# Tuning a minibinder against a MerR-type helix-turn-helix protein

The binder covered a mostly helical surface of its target, an HTH merR-type domain-containing protein from Lactobacillales. This surface had a hydrophobic centre, with basic side chains on one edge and acidic ones on another.

Target sequence: MTAKAFRKSLAVFPIGTVMELTGLTARQIRYFEDYQLIQPKRSQTNRRLYSLNDVDRILDIQDLLEEGMTLRGIQHYFDRQKESPKGQPSLTDADVRRILRDEMEAQNRFMHDY

Starting binder, 77 residues: MSRRRRRYRRVFRFLSEQFEELVDILERRGIGEDSPEFEEFVRAMNDFMREAARNLGEPLDEYRREFERLREAAESQ

In silico complex, binder last:
């Protein structure tokens, strides 16, 4: 795991912080968890803790909802990405080459692009 | 994207950069994620991020000063 990827995966934000960062209610954020769109960690006191990646995902979901997608549609969208996590033809050849180059560099320097 | 959504994105990008920098400083100081010092700085960062997010309409320059205090504390310990 690269240092950058590690920092973004640190689950240190309580739900109150996520609510302020996203403008959502706790109930709305939990709906995203119910749809398995985010998977927060649990603290020693069994409170939900979120990462930067979780918040970024929530903001993405909000953008898709604004575009008219339903939560079920978004769930299917992300599920299809899981089945084809990389190398899908929807990326350009230049994108694919860039991703491969970055992966090789990440292995060597513990760095990652988004 | 609405103007409100763009503002949430912009504020989040700024705060994410500050958080990543803070953690980088702590790592360089050898302060591990399981240490009380790490928890203390993360807690302070959480308070800062909530304040900045609550005040989306305000200039980010004020929050730079607050982050500078956190950075200075992380570097001096």
């Amino acid at each position: 795991m690269t240092a950058k990827a590690f920092r973004k995966s640190l689950a240190v934000f309580p739900i109150g912080t996520v609510m302020e960062l996203t403008g959502l209610t706790a109930r709305q954020i939990r709906y995203f968890e119910d749809y398995q769109l985010i998977q927060p960690k649990r603290s020693q006191t069994n409170r939900r803790l979120y990462s930067l990646n979780d918040v970024d995902r929530i903001l993405d979901i909000q953008d898709l909802l604004e575009e008219g997608m339903t939560l079920r549609g978004i769930q299917h969208y992300f599920d299809r990405q899981k089945e084809s996590p990389k190398g899908q033809p929807s990326l350009t050849d230049a994108d694919v080459r860039r991703i491969l180059r970055d992966e090789m560099e990440a292995q060597n320097r513990f760095m990652h692009d988004y | 994207m609405s103007r409100r959504r763009r503002r949430y994105r912009r504020v989040f990008r700024f705060l994410s950069e500050q958080f990543e920098e803070l953690v980088d400083i702590l790592e360089r100081r050898g302060i591990g994620e399981d240490s009380p010092e790490f928890e203390e700085f993360v807690r302070a960062m959480n308070d800062f991020m909530r304040e900045a997010a609550r005040n989306l309409g305000e200039p980010l320059d004020e929050y730079r000063r607050e982050f500078e205090r956190l950075r200075e504390a992380a570097e001096s310990q």

Every structure and outcome here came from computation, and none from laboratory measurement.

The binder's first helix laid F12, F19 and V23 across target L10, V12, F13, L52, V55 and L59. Its second helix covered the stretch from target V12 to L21. Below, residues belong to the binder unless labelled as the target's, and each variant is compared with its parent, the best design up to that point.

## 1. M1Q, E20W, A53G

Introduced into the starting design, M1Q, E20W and A53G produced a large loss in predicted binding. In the parent, E20 lay against target R7 and K8, A53 against target E20 and L21, and M1 only grazed the target. The variant could not be placed reliably, so the responsible mutation remained unknown.

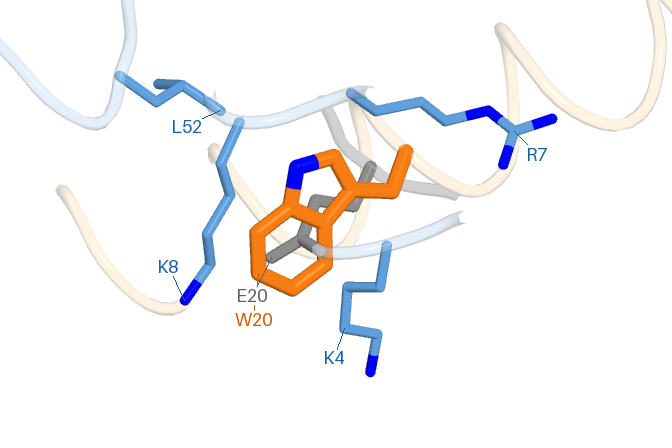
E20W near target K4, R7, K8 and L52, with the old side chain gray, the new one orange and target residues blue. In every panel, a dashed line is a polar contact in that particular model; the description keeps to bonds found in a majority of the models.

## 2. F12Y, R50Q

The F12Y and R50Q variant was classed as enhancing predicted affinity. Y12 kept the ring's contacts and reached target L21, while its hydroxyl hydrogen-bonded to target D56 and the backbone of target L52. On the second helix, Q50 stayed against target G16, T17 and E20 and added a hydrogen bond to target T17. Either mutation could have helped, and both were carried forward in the new parent.

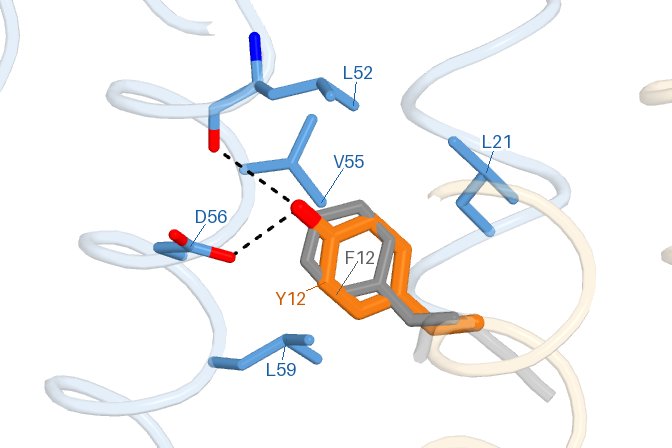
F12Y among target L21, L52, V55, D56 and L59.

## 3. M1P, Y12F

With M1P and Y12F, the interface was predicted to bind about as before. P1 touched target D63, and F12 kept most of the ring's packing without the hydroxyl's hydrogen bonds. Those bonds therefore seemed dispensable, hinting that R50Q had mattered in the previous gain. The parent was retained.

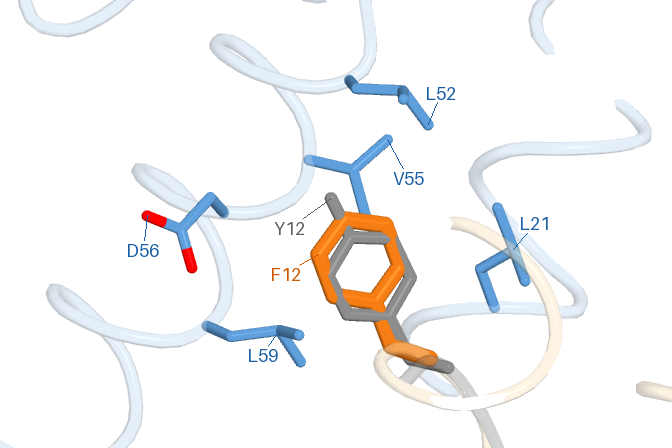
Y12F among target L21, L52, V55, D56 and L59.

## 4. M1P, Y8R

Modelling M1P and Y8R suggested essentially unchanged binding. P1 made no lasting contact, while R8, early in the first helix, covered target L21, T22 and G23 as tyrosine had. Arginine's long aliphatic stem could plausibly stand in for the ring. The parent stayed.

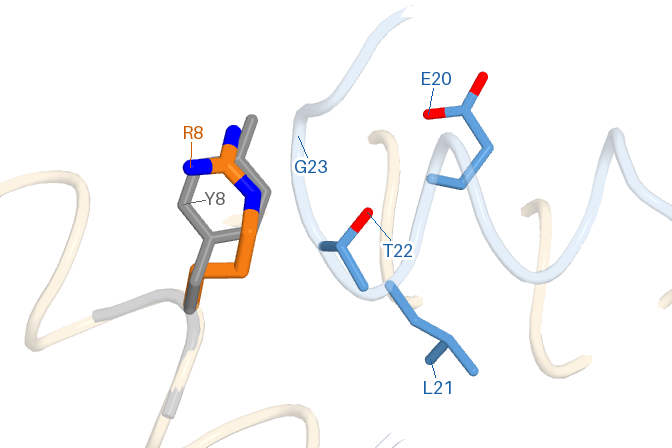
Y8R near target E20, L21, T22 and G23, with the old binder laid onto the new pose.

## 5. F19I, D24W

For F19I and D24W, predicted binding was sharply down. In the parent's first helix, F19 sat against target V12, F13 and L52, and D24 formed a salt bridge with target R7. Removing either the ring or the charge might have hurt, but the variant had no dependable pose to examine and was dropped.

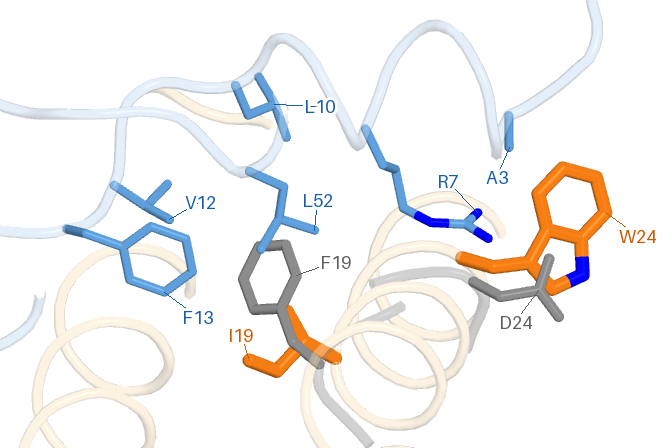
F19I and D24W near target R7, L10, V12, F13 and L52.

## 6. S16E, E20K, V23S

Adding S16E, E20K and V23S to the parent caused a large loss in computed binding. No reliable complex emerged. E20 had paired with target K4 and R7, so lysine may have been repelled. V23S also removed a hydrophobic group beside target R7 and L10, and S16E put a charge next to target L52. None was kept.

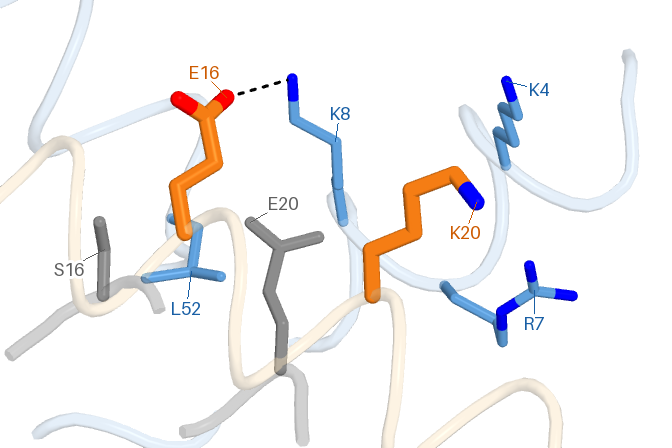
E20K and S16E near target K4, R7, K8 and L52.

## 7. L15I, A53V

The L15I and A53V variant was classed as strongly reducing predicted affinity. In the parent, L15 only brushed target L21, while A53 rested on target E20 and L21. Both replacements were beta-branched, a shape less suited to helices, but without a trustworthy pose the cause stayed open. The variant was discarded.

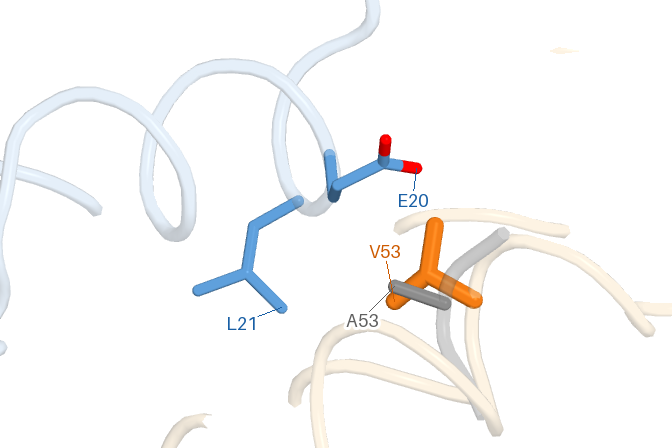
A53V beside target E20 and L21.

## 8. M1P, Y8R, V42I

With M1P, Y8R and V42I, the interface was predicted to bind better. The first two mutations had been neutral on the same parent in variant 4, which pointed to V42I, at least in their company. Like valine, this second-helix isoleucine met target V12, and its extra carbon may have improved the fit. R8 also hydrogen-bonded to the backbone of target E20, and F19 reached target L10. All three mutations entered the new parent.

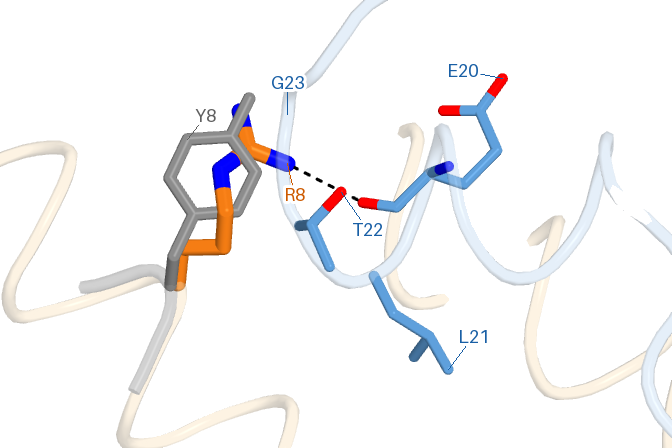
Y8R near target E20, L21, T22 and G23.

## 9. Y12F, E20I, F38W

Modelling Y12F, E20I and F38W suggested little change in binding. F12 lost the hydrogen bond to target D56, and W38 remained at the margin. I20 traded salt bridges for packing along target K4, R7 and K8. New salt bridges, from R9 to target D56 and D60 and from E27 to target R7, may have compensated. The parent was kept.

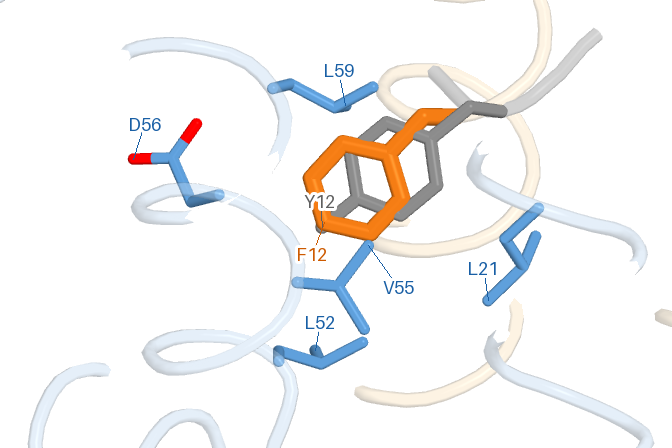
Y12F among target L21, L52, V55, D56 and L59.

## 10. R5D, E20P, E27S

For R5D, E20P and E27S, the prediction was a steep fall in binding. R5 had paired with target D63 and E66, which would tend to repel aspartate. Proline at position 20 risked breaking the first helix, and E27S shortened a side chain touching target F6. These remained possible explanations, since the rejected variant had no reliable pose.

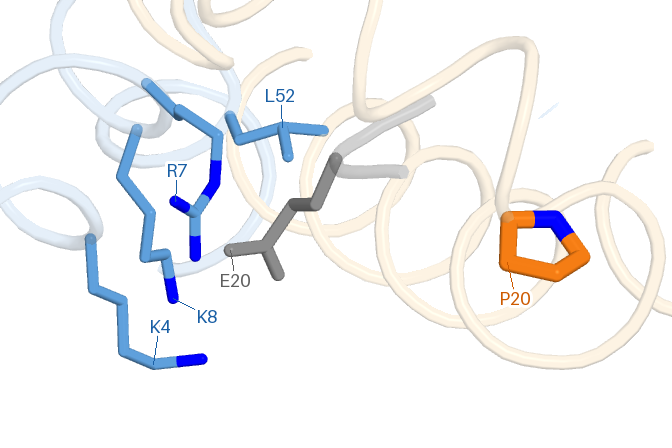
E20P near target K4, R7, K8 and L52, with the variant laid onto the earlier design's pose.

## 11. Y12F, N46F, R54K

Introduced together, Y12F, N46F and R54K produced a large loss in predicted binding. F46 could not replace asparagine's hydrogen bonds to target T17 and the backbone of target V12, and K54 lacked arginine's salt bridge to target E20. The binder shifted, and F19 left target L10 and F13. Because Y12F had been tolerated before, the two second-helix mutations were the likelier causes. The parent stood.

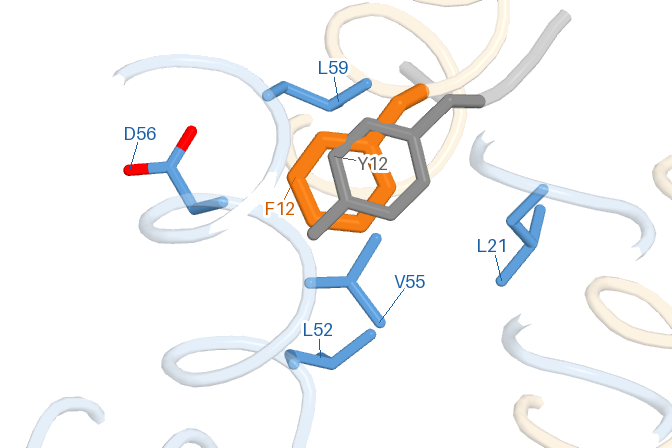
Y12F among target L21, L52, V55, D56 and L59.

## 12. E20I, E33I

The E20I and E33I variant was classed as neutral for predicted affinity. I20 again replaced salt bridges with packing, here against target K4, R7 and L52, and E27 again paired with target R7. In the loop, position 33 lost its contacts with target F6 and L10. Neither glutamate appeared essential, and neither mutation was adopted.

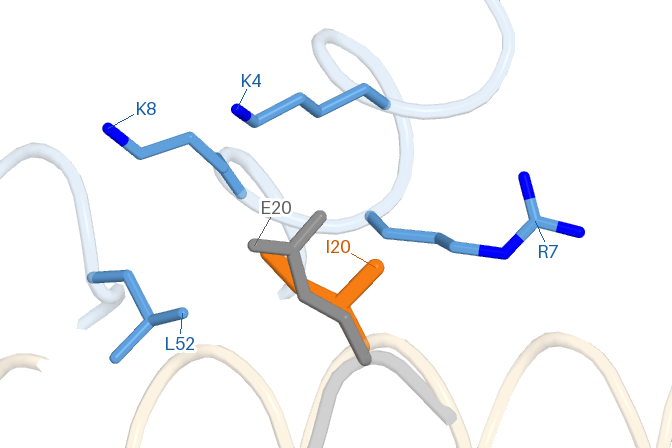
E20I near target K4, R7, K8 and L52, with the old binder laid onto the new pose.

## 13. L15M, M49L

With L15M and M49L, the interface was predicted to bind far worse. M49 had stretched from the second helix to target F13 and L21, whereas leucine met target F13 and T17. The shorter, branched side chain may have filled this hydrophobic space poorly. Position 15 still only skimmed target L21, though an effect within the binder could not be excluded. Both mutations were dropped.

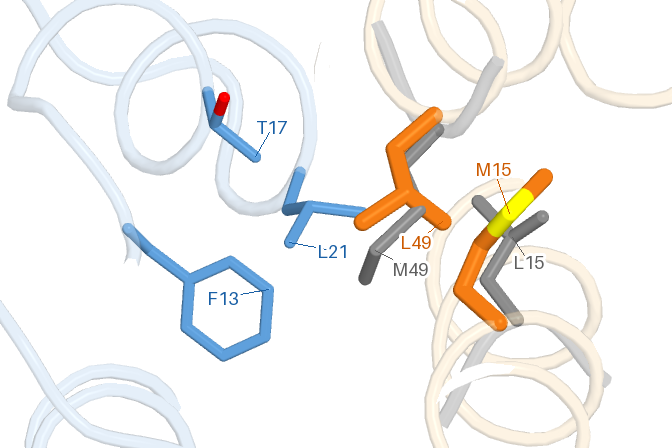
M49L and L15M near target F13, T17 and L21.

## 14. E27Y, I42A, A53T

Modelling E27Y, I42A and A53T suggested about the same binding. Y27 stayed on target F6, A42 largely withdrew from target V12, and T53 kept target E20 but lost target L21. New contacts from N46 to target F13 and from M49 to target T17 may have offset this. The result argued against simple rules that position 42 had to be large or position 53 unbranched. The parent remained.

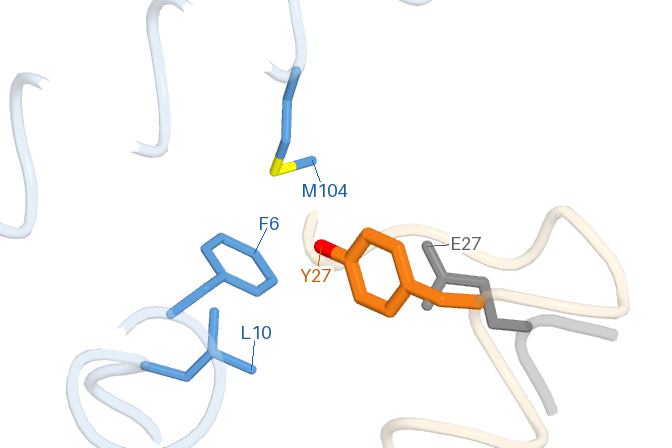
E27Y near target F6, L10 and M104.

## 15. R9M, Y12M, E20D

For R9M, Y12M and E20D, computed binding dropped sharply. R9 had lain against target L59 and paired with target D63, while M9 found no stable partner. M12 lost the ring's contact with target L52 and the hydrogen bond to target D56. The shorter D20 reached target R7 but not target K4. With contacts lost at all three sites, no single mutation could be blamed, and none was retained.

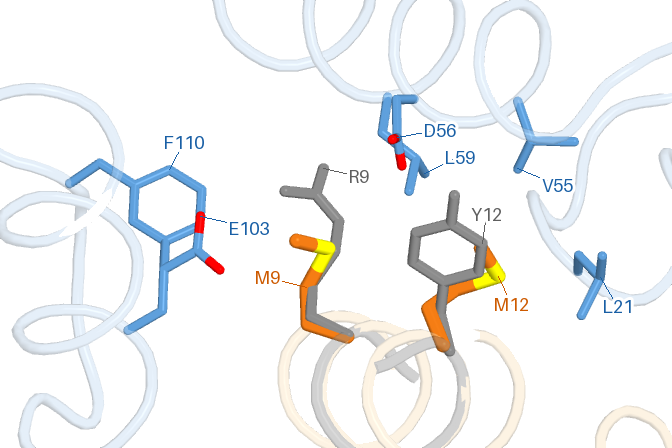
Y12M and R9M near target L21, V55, D56 and L59, with the old binder laid onto the new pose.

## 16. R5N, N46V

Placed in the parent, R5N and N46V produced no net change in predicted binding. N5 gave up the salt bridges to target D63 and E66. V46 lost asparagine's hydrogen bonds but settled against target F13 and T17, while Q50 gained a bond to the backbone of target T17. This suggested that any harm from F46 in variant 11 owed more to bulk than to missing hydrogen bonds. The parent was unchanged.

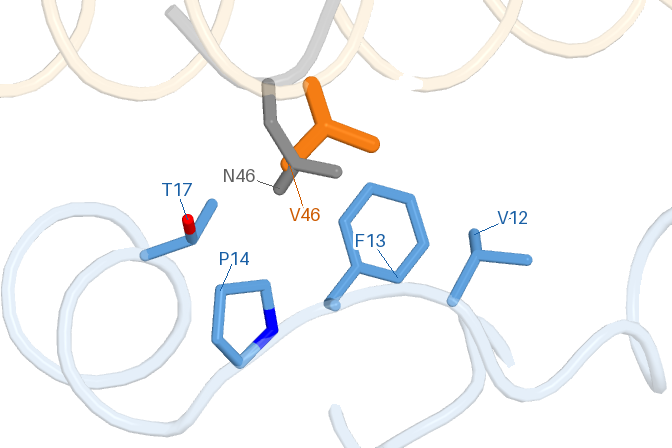
N46V near target V12, F13, P14 and T17.

## 17. F19I, E33D, R54K

The F19I, E33D and R54K variant was classed as greatly lowering predicted affinity. I19 held target V12 and F13 but could not span to target L10 and L52 as the ring had. D33 lost target F6, and K54 again lacked the salt bridge to target E20. F19I and R54K had each appeared in an earlier large loss, making both suspects, though neither was tested alone. The variant was set aside.

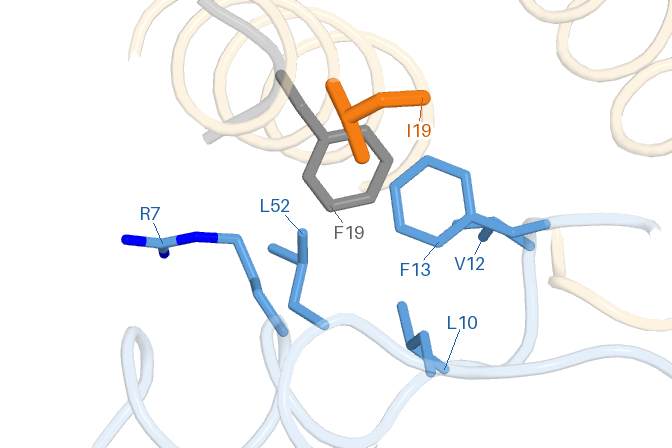
F19I among target R7, L10, V12, F13 and L52.

## 18. S16R, E27M, F38W

With S16R, E27M and F38W, the interface was expected to bind much like the parent's. R16 kept its contact with target L52 and added a salt bridge to target D56, M27 stayed on target F6, and W38 leaned on target L10. Meanwhile, E20 lost its salt bridges and F19 lost target L10, perhaps cancelling the additions. The parent was retained.

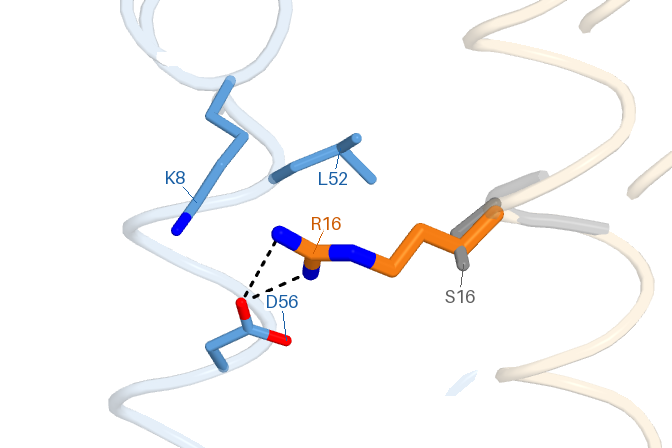
S16R near target K8, L52 and D56.

## 19. R8W, F38S, Q50H

For R8W, F38S and Q50H, predicted binding was far lower. In the parent, R8 had hydrogen-bonded to the backbone of target E20, and Q50 to target T17. F38 hardly met the target but may have supported the binder's own fold. No credible pose was available to separate these possibilities, and the variant was dropped.

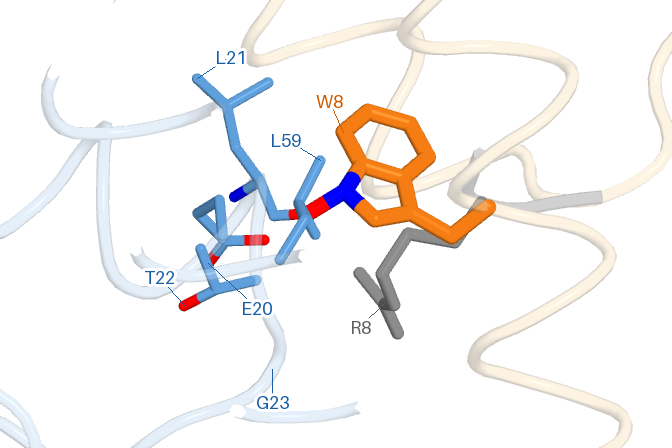
R8W near target E20, L21, T22, G23 and L59.

## The final design and what the target favored

The best design was variant 8, which carried M1P, Y8R, F12Y, V42I and R50Q. It was predicted to bind better than the start, with a confidently modelled interface.

Final binder: PSRRRRRRRRVYRFLSEQFEELVDILERRGIGEDSPEFEEFIRAMNDFMQEAARNLGEPLDEYRREFERLREAAESQ

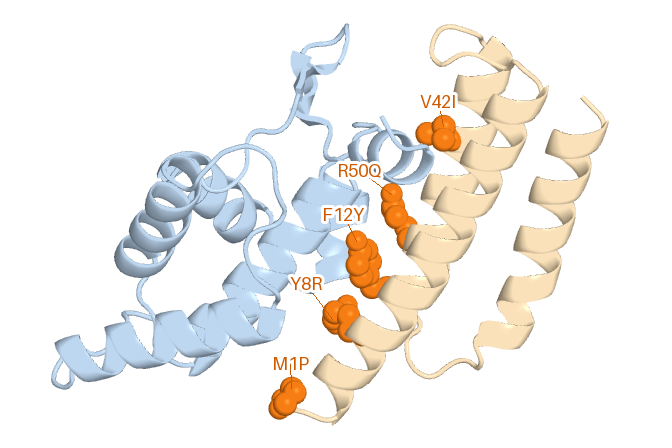
The final complex, with the target pale blue, the binder pale orange and side chains that differ from the start as orange spheres.

Because mutations came in groups, the preferences below are inferences. The predictions favored a hydrophobic centre: tyrosine or phenylalanine at position 12 against target L52, V55 and L59, phenylalanine at 19 spanning target L10, V12, F13 and L52, and methionine at 49 against target F13 and L21. The gains pointed to glutamine at 50, bonding to target T17, and isoleucine at 42, beside target V12, although alanine at 42 was tolerated in one combination.

Around that centre, the predictions favored keeping arginine at 9 and 54, facing target D63 and E20 respectively, and aspartate at 24, facing target R7. Not every salt bridge was needed, since asparagine served at position 5 and isoleucine at 20.

The changes to avoid were those that accompanied large predicted losses, chiefly removing the rings at 12 or 19, shortening M49, reversing the charge at 5 or 20, putting proline in the first helix, and placing a bulky aromatic at 20 or 46.